# Interface edits in a nanobody against a bacterial aspartyl protease

The starting design is a 118-residue nanobody that meets its target, a bacterial aspartyl protease, mainly through its CDR3 loop. None of these binders has been made or assayed, and all structures and binding effects are predictions.

Target: MGLTFVSITISNPADPDKKTTVDCLIDSGAVYSVIPKRILNNLKIKPEETRQFTLANGEKMKRAVGIARFQMNGKKGGTPVVFGEKKDSDLLGATALEAMGMTFNPLTRELLPLLMIIG

Starting design: EVQLVESGGGVVQPGGSLRLSCAASGFTFTNYIDYWYRQAAGIERELIATISSSGNTAYVDSVKGRFTISRDNSENTMYLQMNSLRAEDTGLYYCARRLTSSLGYLYWGQGTLVTVSS

In silico complex, binder last:
Amino acid sequence: MGLTFVSITISNPADPDKKTTVDCLIDSGAVYSVIPKRILNNLKIKPEETRQFTLANGEKMKRAVGIARFQMNGKKGGTPVVFGEKKDSDLLGATALEAMGMTFNPLTRELLPLLMIIG
Amino acid sequence: EVQLVESGGGVVQPGGSLRLSCAASGFTFTNYIDYWYRQAAGIERELIATISSSGNTAYVDSVKGRFTISRDNSENTMYLQMNSLRAEDTGLYYCARRLTSSLGYLYWGQGTLVTVSS
């Protein structure tokens, strides 16, 4: 059976012993993961830039972006993370999956190793 | 005028069934991921079901086999069919919607109350 909700462990790369587990939705349409800013702030992960996005009504939205270390199923990697607001969805994005050496098949809902062609 | 409106909440006995509706209006894009959340008194709001833009569904373990999320795009309405209800299912039920192309931003309904008691 495929996975839709996953528990992901997040830490600050500068202090990997301090970690928090967050339940996230896997969304094949999301590039970056979205984690509550309260959790990221508590881990001392600092925003490094701001990104602008478009809402359903055409208005623009801004979110902070930083770097977090993600771990799941014995896999780990560092990747950009969006500082989510309280009412946002918590998402595990494609960059985090790839950083952990994984991919998600949305038809079967399976997490699979990211296979590389050595050529 | 983006709006989500839940209906269908009420009081039901354990083992009973209830169907919640969430009517959406004012959305100008067609690719959404839709959600049902619930919130018991004194507890954080929890995600319980989702349906993707292509119709793929997923559920938390506590509701699998009992709840079904569905969507009627012609009526711009999503549903939660709740069967085999238990006392622990009591709470406020919220629908939520996200654009597939946006970051985790959610549009929220106001909530509809479900009470499971004898």
């Amino acid at each position: 059976m495929g996975l839709t909700f996953v528990s992901i462990t997040i830490s600050n790369p500068a202090d990997p012993d301090k970690k928090t587990t967050v339940d996230c939705l896997i969304d094949s349409g999301a590039v970056y993961s979205v984690i509550p800013k309260r959790i990221l702030n508590n881990l001392k992960i600092k925003p490094e830039e701001t990104r602008q996005f478009t809402l359903a009504n055409g208005e623009k939205m801004k979110r902070a972006v930083g770097i977090a270390r993600f771990q799941m199923n014995g896999k780990k990697g560092g990747t950009p993370v969006v500082f989510g607001e309280k009412k946002d969805s918590d998402l595990l994005g494609a960059t985090a999956l790839e950083a952990m050496g994984m991919t998600f098949n949305p038809l079967t809902r399976e997490l699979l190793p990211l296979l590389m062609i050595i050529g | 005028e983006v709006q989500l409106v839940e209906s269908g909440g009420g009081v039901v006995q354990p083992g009973g069934s209830l169907r919640l509706s969430c009517a959406a209006s004012g959305f100008t894009f067609t690719n959404y991921i839709d959600y049902w959340y619930r919130q018991a008194a004194g507890i954080e709001r929890e995600l319980i079901a989702t349906i993707s833009s292509s119709g793929n569904t997923a559920y938390v373990d506590s509701v699998k086999g009992r709840f079904t999320i569905s969507r009627d795009n012609s009526e711009n309405t999503m549903y939660l069919q709740m069967n085999s209800l238990r006392a622990e299912d009591t709470g406020l039920y919220y629908c939520a919607r996200r654009l597939t192309s946006s970051l985790g931003y959610l549009y929220w309904g106001q909530g509809t109350l479900v009470t499971v008691s004898s």

Numbering is sequential along each chain and follows no antibody scheme. In CDR3, Arg98 forms a salt bridge with target Asp27, and Gly104 makes a backbone-to-backbone hydrogen bond with target Ser89. Binder Leu103 and Tyr105 cover a largely hydrophobic patch that includes target Phe53, Leu55 and Met61. CDR1 rests against target Ala56, while framework residues Leu47 and Trp108 reach target Phe5 and Lys87, respectively. Each mutant is built from, and compared with, the best design so far; all edits are in the binder.

## Asp for Ser54, Ser for Thr100, Asp for Ser102

Aspartate in place of both Ser54 and Ser102, with serine in place of Thr100, is predicted to improve binding. Position 54, previously without a stable contact, now hydrogen-bonds to the backbone of target Met1. Ser102 only grazes target Thr54, whereas Asp102 lies against target Leu55 and hydrogen-bonds to the Ala56 backbone. Position 100 stays marginal, moving from target Gly29 to Met1.

The pose shifts, adding a hydrogen bond between binder Tyr35 and target Ser89. The new polar contacts plausibly help, although no single edit can be credited. All three are carried forward.

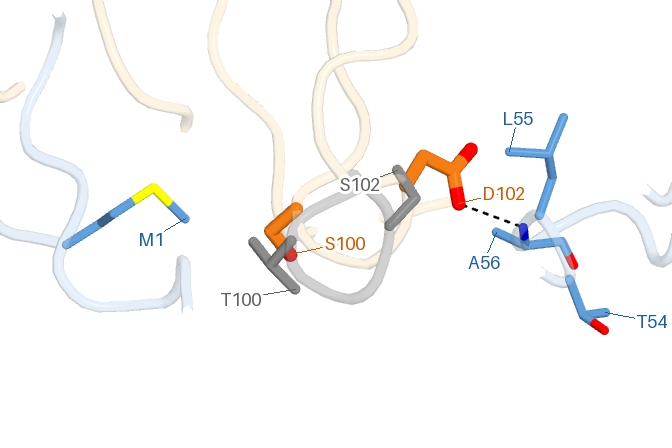
Aspartate in place of Ser102 and serine in place of Thr100, with old side chains gray, new ones orange, and target Met1, Thr54, Leu55 and Ala56 blue. Here and below, any dashes link polar atoms that lie close in one sampled model; the text follows the consensus of the predictions, so the two can differ.

## Ser for Asn56, Tyr for Leu99

Serine in place of Asn56 and tyrosine in place of Leu99 are together predicted to be beneficial. Leu99 only brushes target Ala56 in the shifted pose, while the larger tyrosine settles against it. Position 56 gives up a hydrogen bond to the target Met1 backbone, and binder Ser52 also loses contact with Met1. The aromatic packing may outweigh these losses. This mutant becomes the best design so far.

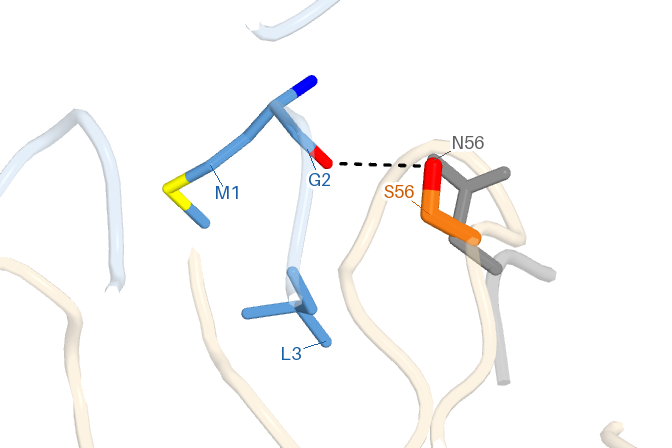
Serine in place of Asn56, with target Met1, Gly2 and Leu3.

## Val for Thr28

Valine in place of Thr28 is predicted to impair binding severely. The edit exchanges a hydroxyl for a methyl group, and the binder can no longer be placed reliably. Thr28 has no persistent target contact in the best design so far, so the contacts do not explain the loss. Threonine stays.

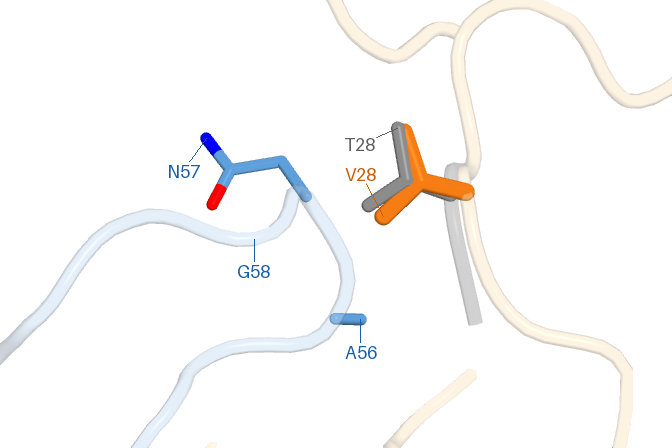
Valine in place of Thr28, with the old binder overlaid on the new pose and target Ala56, Asn57 and Gly58 shown.

## Ser for Asp54, Thr for Ser100, Ser for Asp102

Serine in place of both Asp54 and Asp102, with threonine in place of Ser100, is predicted to be strongly deleterious. This reversal removes the aspartates that hydrogen-bond to the target backbone at Met1 and Ala56, and no dependable pose remains. Binder Ser56 and Tyr99 apparently rely on the earlier set of edits, which is retained.

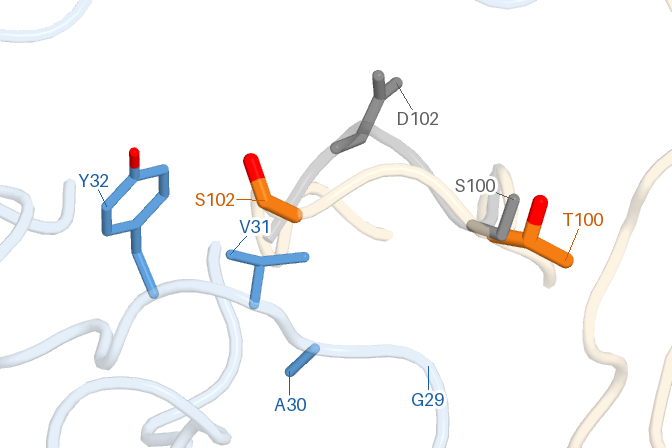
Serine in place of Asp102 and threonine in place of Ser100, with the old binder overlaid on the new pose by target Gly29 to Tyr32.

## Trp for Leu103, Tyr for Leu106

Tryptophan in place of Leu103, combined with tyrosine in place of Leu106, is predicted to impair binding greatly. Leu103 sits among target Val34, Phe53, Met61 and Val82, and binder Leu106 lies along target Asp88 and Ser89. Large rings may fit these sites poorly, but the new pose is too uncertain to tell. Both leucines stay.

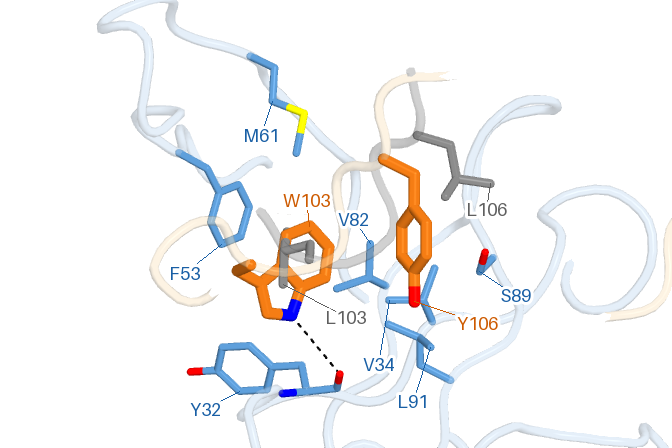
Tryptophan in place of Leu103 and tyrosine in place of Leu106, with target Val34, Phe53, Met61 and Ser89.

## Val for Tyr59, Leu for Tyr107

With valine in place of Tyr59 and leucine in place of Tyr107, the predicted effect is strongly deleterious. Tyr59 scarcely reaches target Phe5, but binder Tyr107 hydrogen-bonds to target Asn57, which a leucine side chain cannot do. That loss may contribute to the poorly defined pose. Neither edit is kept.

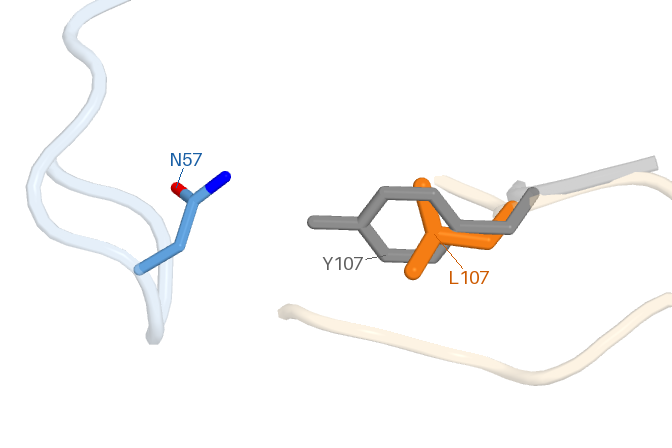
Leucine in place of Tyr107, with target Asn57.

## Thr for Ser52, Tyr for Gly104, Pro for Leu106

Threonine in place of Ser52, tyrosine in place of Gly104 and proline in place of Leu106 are predicted to impair binding severely. The original residues contact target Leu3, the Ser89 backbone and the Asp88–Ser89 loop segment, respectively. Glycine permits unusual backbone angles and proline restricts them, so CDR3 may be distorted. The mutant lacks a reliable pose and is dropped.

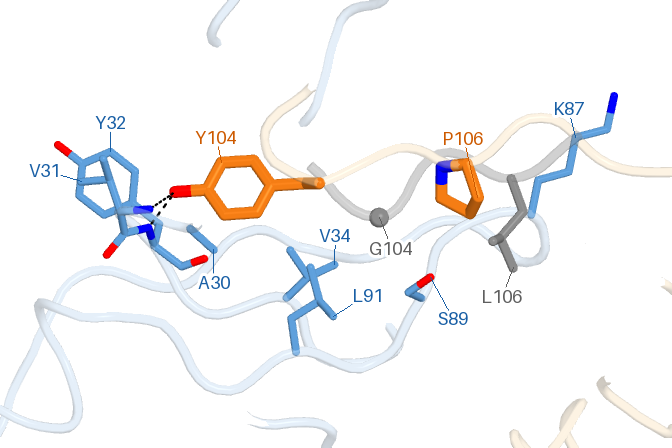
Tyrosine in place of Gly104 and proline in place of Leu106, with target Tyr32, Lys87, Ser89 and Leu91.

## Leu for Thr50, Lys for Gly104, Gln for Leu106

Combining leucine in place of Thr50, lysine in place of Gly104 and glutamine in place of Leu106 is predicted to be highly deleterious. Thr50 rests on target Phe5, and the other two positions hold the target's Ser89 loop. Long polar side chains might disrupt that close approach, though their contacts cannot be assigned with confidence. None is adopted.

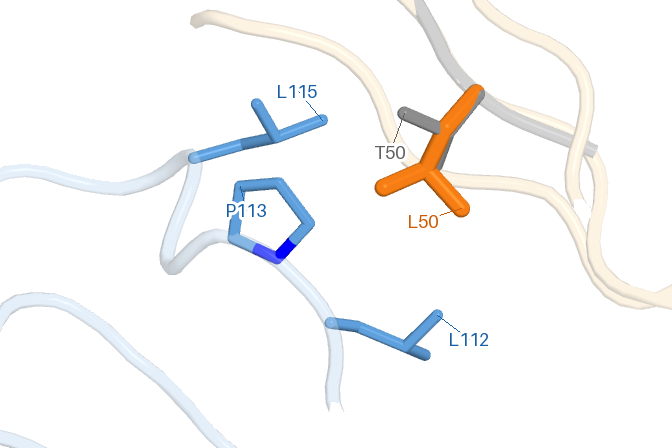
Leucine in place of Thr50, with the old binder overlaid on the new pose and target Leu112, Pro113 and Leu115 shown.

## Pro for Leu106

Proline in place of Leu106 is predicted to impair binding sharply. This edit alone leaves the pose undetermined. Proline removes the leucine side chain that covers target Asp88 and Ser89, and its ring may also disturb the nearby backbone hydrogen bond from binder Gly104. Leucine is retained.

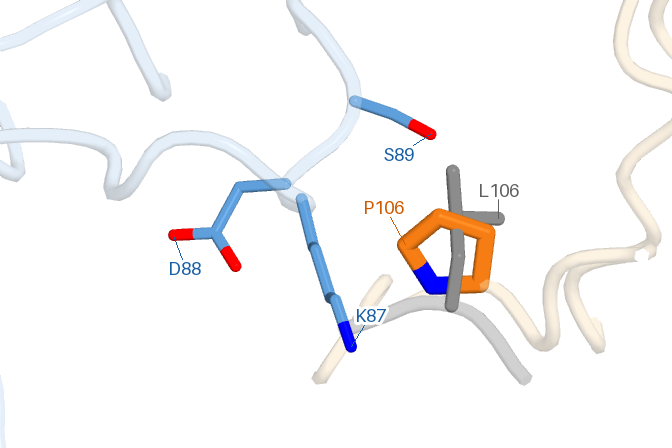
Proline in place of Leu106, with target Lys87, Asp88 and Ser89.

## Phe for Leu103

Phenylalanine in place of Leu103 is predicted to be deleterious. The ring keeps contact with target Phe53 and Met61 but trades Val34 and Val82 for Leu55 and Arg63. Elsewhere, binder Thr50 gains contact with target Leu3, while binder Tyr35 loses its hydrogen bond and packing with target Ser89. Hydrophobicity alone seems insufficient: branched leucine probably fits against the two valines better than a flat ring does. The edit is not kept.

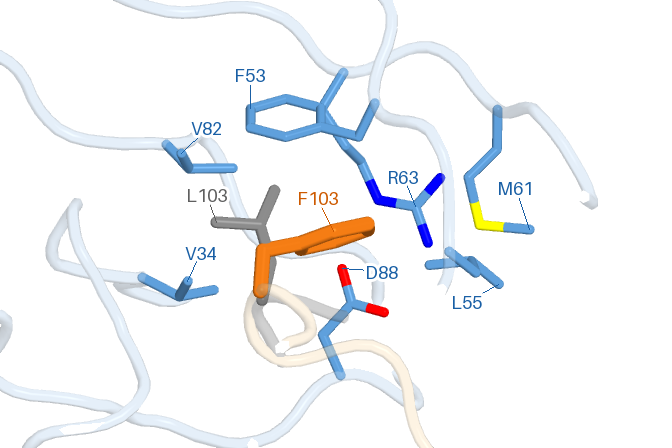
Phenylalanine in place of Leu103, with target Val34, Phe53, Leu55, Met61, Arg63 and Val82.

## Asp for Phe29

Aspartate in place of Phe29 is predicted to impair binding. The phenylalanine ring lies against target Ala56, whereas the short, charged aspartate makes no lasting contact. Nonpolar cover over this small target residue appears useful, and phenylalanine stays.

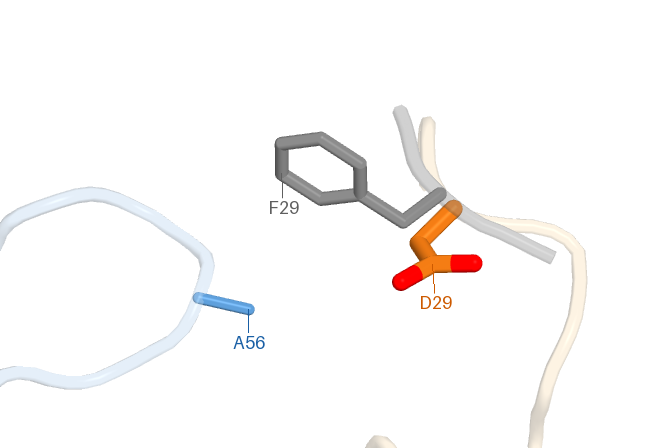
Aspartate in place of Phe29, with target Ala56.

## Glu for Arg98, Met for Leu103

Glutamate in place of Arg98, with methionine in place of Leu103, is predicted to be severely deleterious. Arg98 pairs with target Asp27 and leans on target Leu91, so glutamate would bring two acids together. Repulsion is a plausible cause, but methionine also alters the hydrophobic contact, and no trustworthy pose emerges. Both edits are discarded.

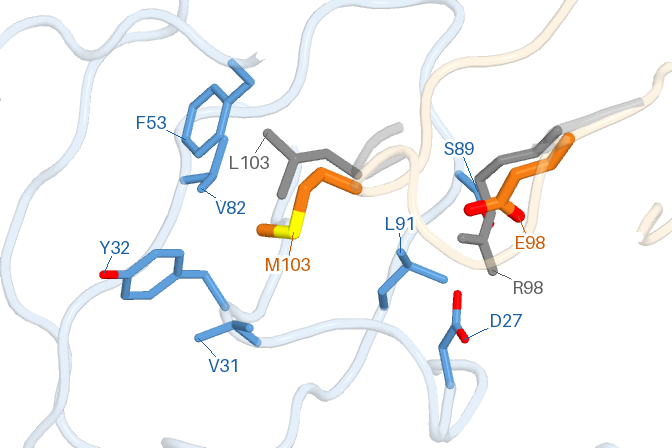
Methionine in place of Leu103 and glutamate in place of Arg98, with target Asp27, Phe53, Val82 and Leu91.

## Ser for Phe29, Ser for Asp54, His for Tyr105

Serine in place of both Phe29 and Asp54, with histidine in place of Tyr105, is predicted to impair binding. Ser54 preserves the hydrogen bond to target Met1, and binder His105 still contacts target Leu55 and Met61. Position 29 loses target Ala56, as it does with aspartate, making the missing ring a likely contributor. A new contact between binder Thr50 and target Leu3 apparently does not compensate, and the mutant is set aside.

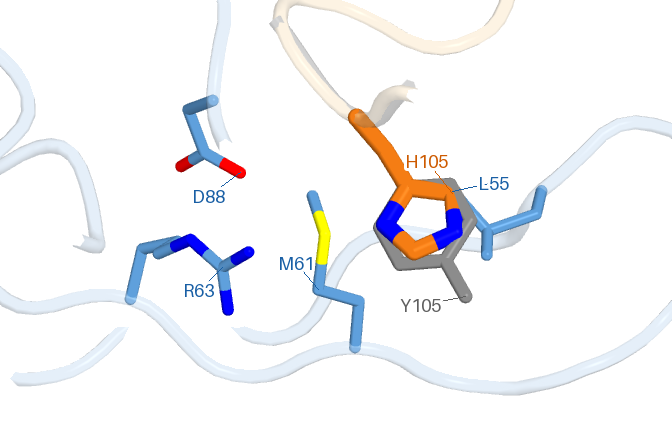
Histidine in place of Tyr105, with target Leu55, Met61, Arg63 and Asp88.

## Phe for Asp54, Ile for Ala58, Phe for Arg98

Phenylalanine in place of both Asp54 and Arg98, plus isoleucine in place of Ala58, is predicted to impair binding greatly. Phenylalanine cannot form the salt bridge to target Asp27, and the other edits add bulk at the contacts with target Met1 and Phe5. Any of these could account for the unresolved pose. None is carried forward.

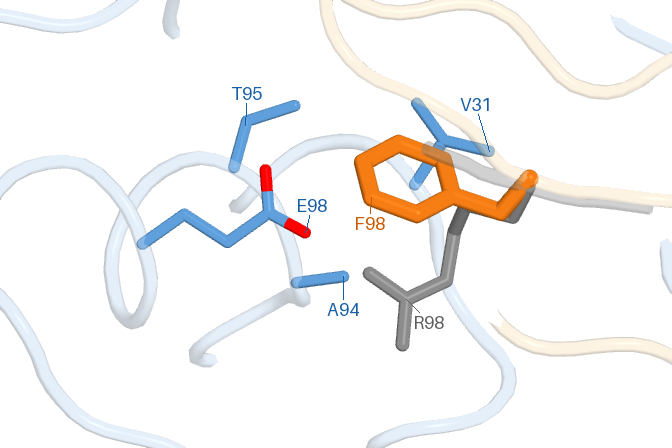
Phenylalanine in place of Arg98, with the old binder overlaid on the new pose and target Val31, Ala94, Thr95 and Glu98 shown.

## Ser for Phe29, Pro for Leu106

Pairing serine in place of Phe29 with proline in place of Leu106 is predicted to be strongly deleterious. Side chains that cover target Ala56, Asp88 and Ser89 are removed, and the placement becomes unreliable. Proline alone has a similar effect, so it probably suffices here. The pair is rejected.

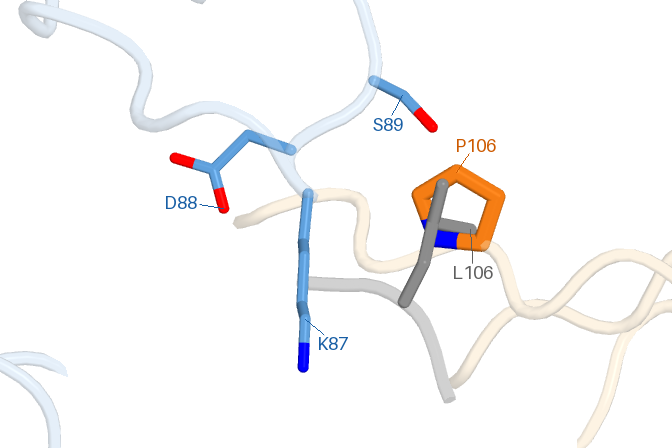
Proline in place of Leu106 in the double mutant, with target Lys87, Asp88 and Ser89.

## Asp for Ser100

Aspartate in place of Ser100 is predicted to impair binding severely. The small, neutral serine sits against target Met1. An added carboxylate might be repelled by target Asp27 or compete for binder Arg98, but the pose is too doubtful to confirm either idea. Serine remains.

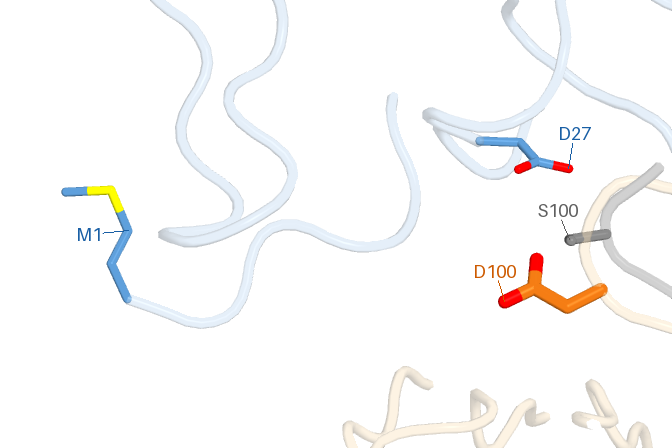
Aspartate in place of Ser100, with target Met1 and Asp27.

## Val for Thr50, Tyr for Leu106

Valine in place of Thr50 and tyrosine in place of Leu106 are predicted to be highly deleterious together. Valine roughly preserves the shape that meets target Phe5, whereas tyrosine adds bulk beside target Asp88 and Ser89. Both mutants containing Tyr106 lack a well-defined pose, which casts suspicion on that edit without isolating it. The best design so far is unchanged.

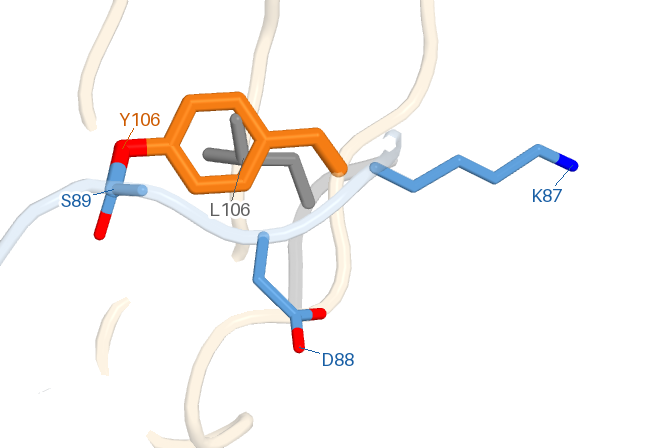
Tyrosine in place of Leu106, with target Lys87, Asp88 and Ser89.

## Thr for Ser56, Ile for Gly104

Threonine in place of Ser56, with isoleucine in place of Gly104, is predicted to impair binding sharply. Ser56 only skims target Met1 and Leu3, while binder Gly104 bonds directly to the target Ser89 backbone. A branched side chain may obstruct that pairing, although no reliable pose is available to show it. Neither edit is adopted.

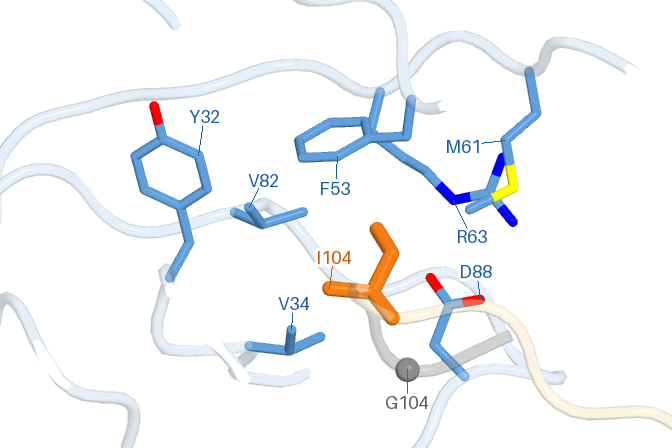
Isoleucine in place of Gly104, with target Tyr32, Val34, Phe53 and Asp88.

## Val for Ala58

Valine in place of Ala58 is predicted to improve binding. Alanine reaches only target Phe5, whereas valine spans Leu3, Thr4 and Phe5 on the same target strand. Its two additional methyl groups probably bury more of this largely nonpolar surface. The edit is kept.

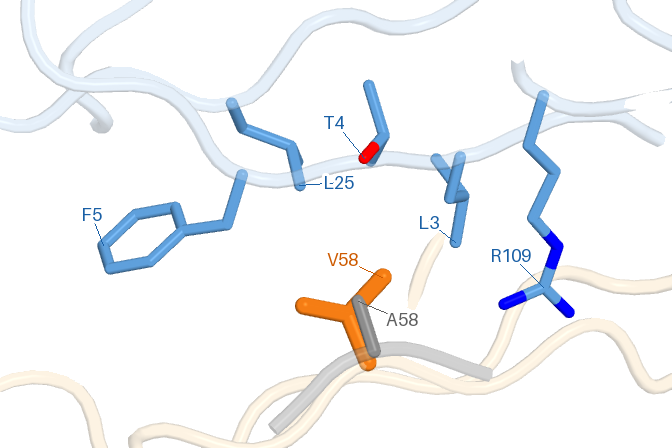
Valine in place of Ala58, with target Leu3, Thr4, Phe5, Leu25 and Arg109.

## The final design

The Val58 mutant is the best design overall and is predicted to bind far better than the starting nanobody. It also carries Asp54, Ser56, Tyr99, Ser100 and Asp102.

Final design: EVQLVESGGGVVQPGGSLRLSCAASGFTFTNYIDYWYRQAAGIERELIATISSDGSTVYVDSVKGRFTISRDNSENTMYLQMNSLRAEDTGLYYCARRYSSDLGYLYWGQGTLVTVSS

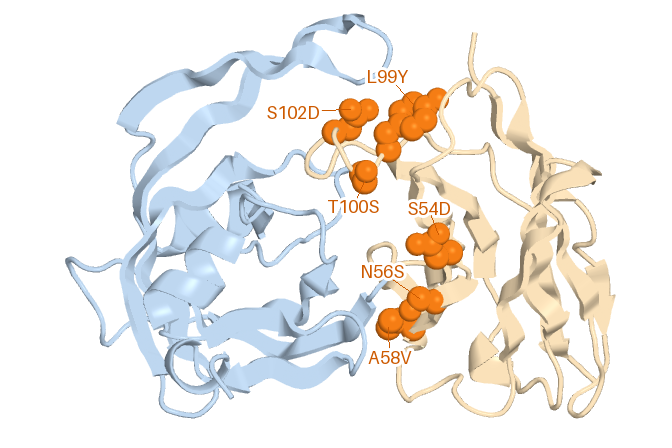
The final complex, with the target pale blue, the binder pale orange and side chains that differ from the start as orange spheres.

## What the target wants from a binder

The predictions favor a CDR3 that combines a charge pair with close shape matching. This means a positive arginine at 98 opposite target Asp27, a branched leucine at 103 against target Tyr32, Val34, Phe53 and Met61, and glycine at 104 with leucine at 106 along the target's Ser89 loop.

Around target Leu55, Ala56 and Asn57, the favored design supplies aromatic packing from binder Phe29, Tyr99 and Tyr105, and hydrogen bonds from binder Asp102 and Tyr107. In CDR2, small polar residues at 54 and 56 bond to the target Met1 backbone, and valine at 58 covers the adjoining strand. Of the retained edits, only that valine has an individually isolated benefit.

Single edits argue against proline at binder position 106, aspartate at 100 and valine at 28, and less strongly against phenylalanine at 103 and aspartate at 29. On the less direct evidence of combined edits, the predictions also disfavor removing the positive charge at 98, placing a large side chain at 104, or introducing tyrosine at 106.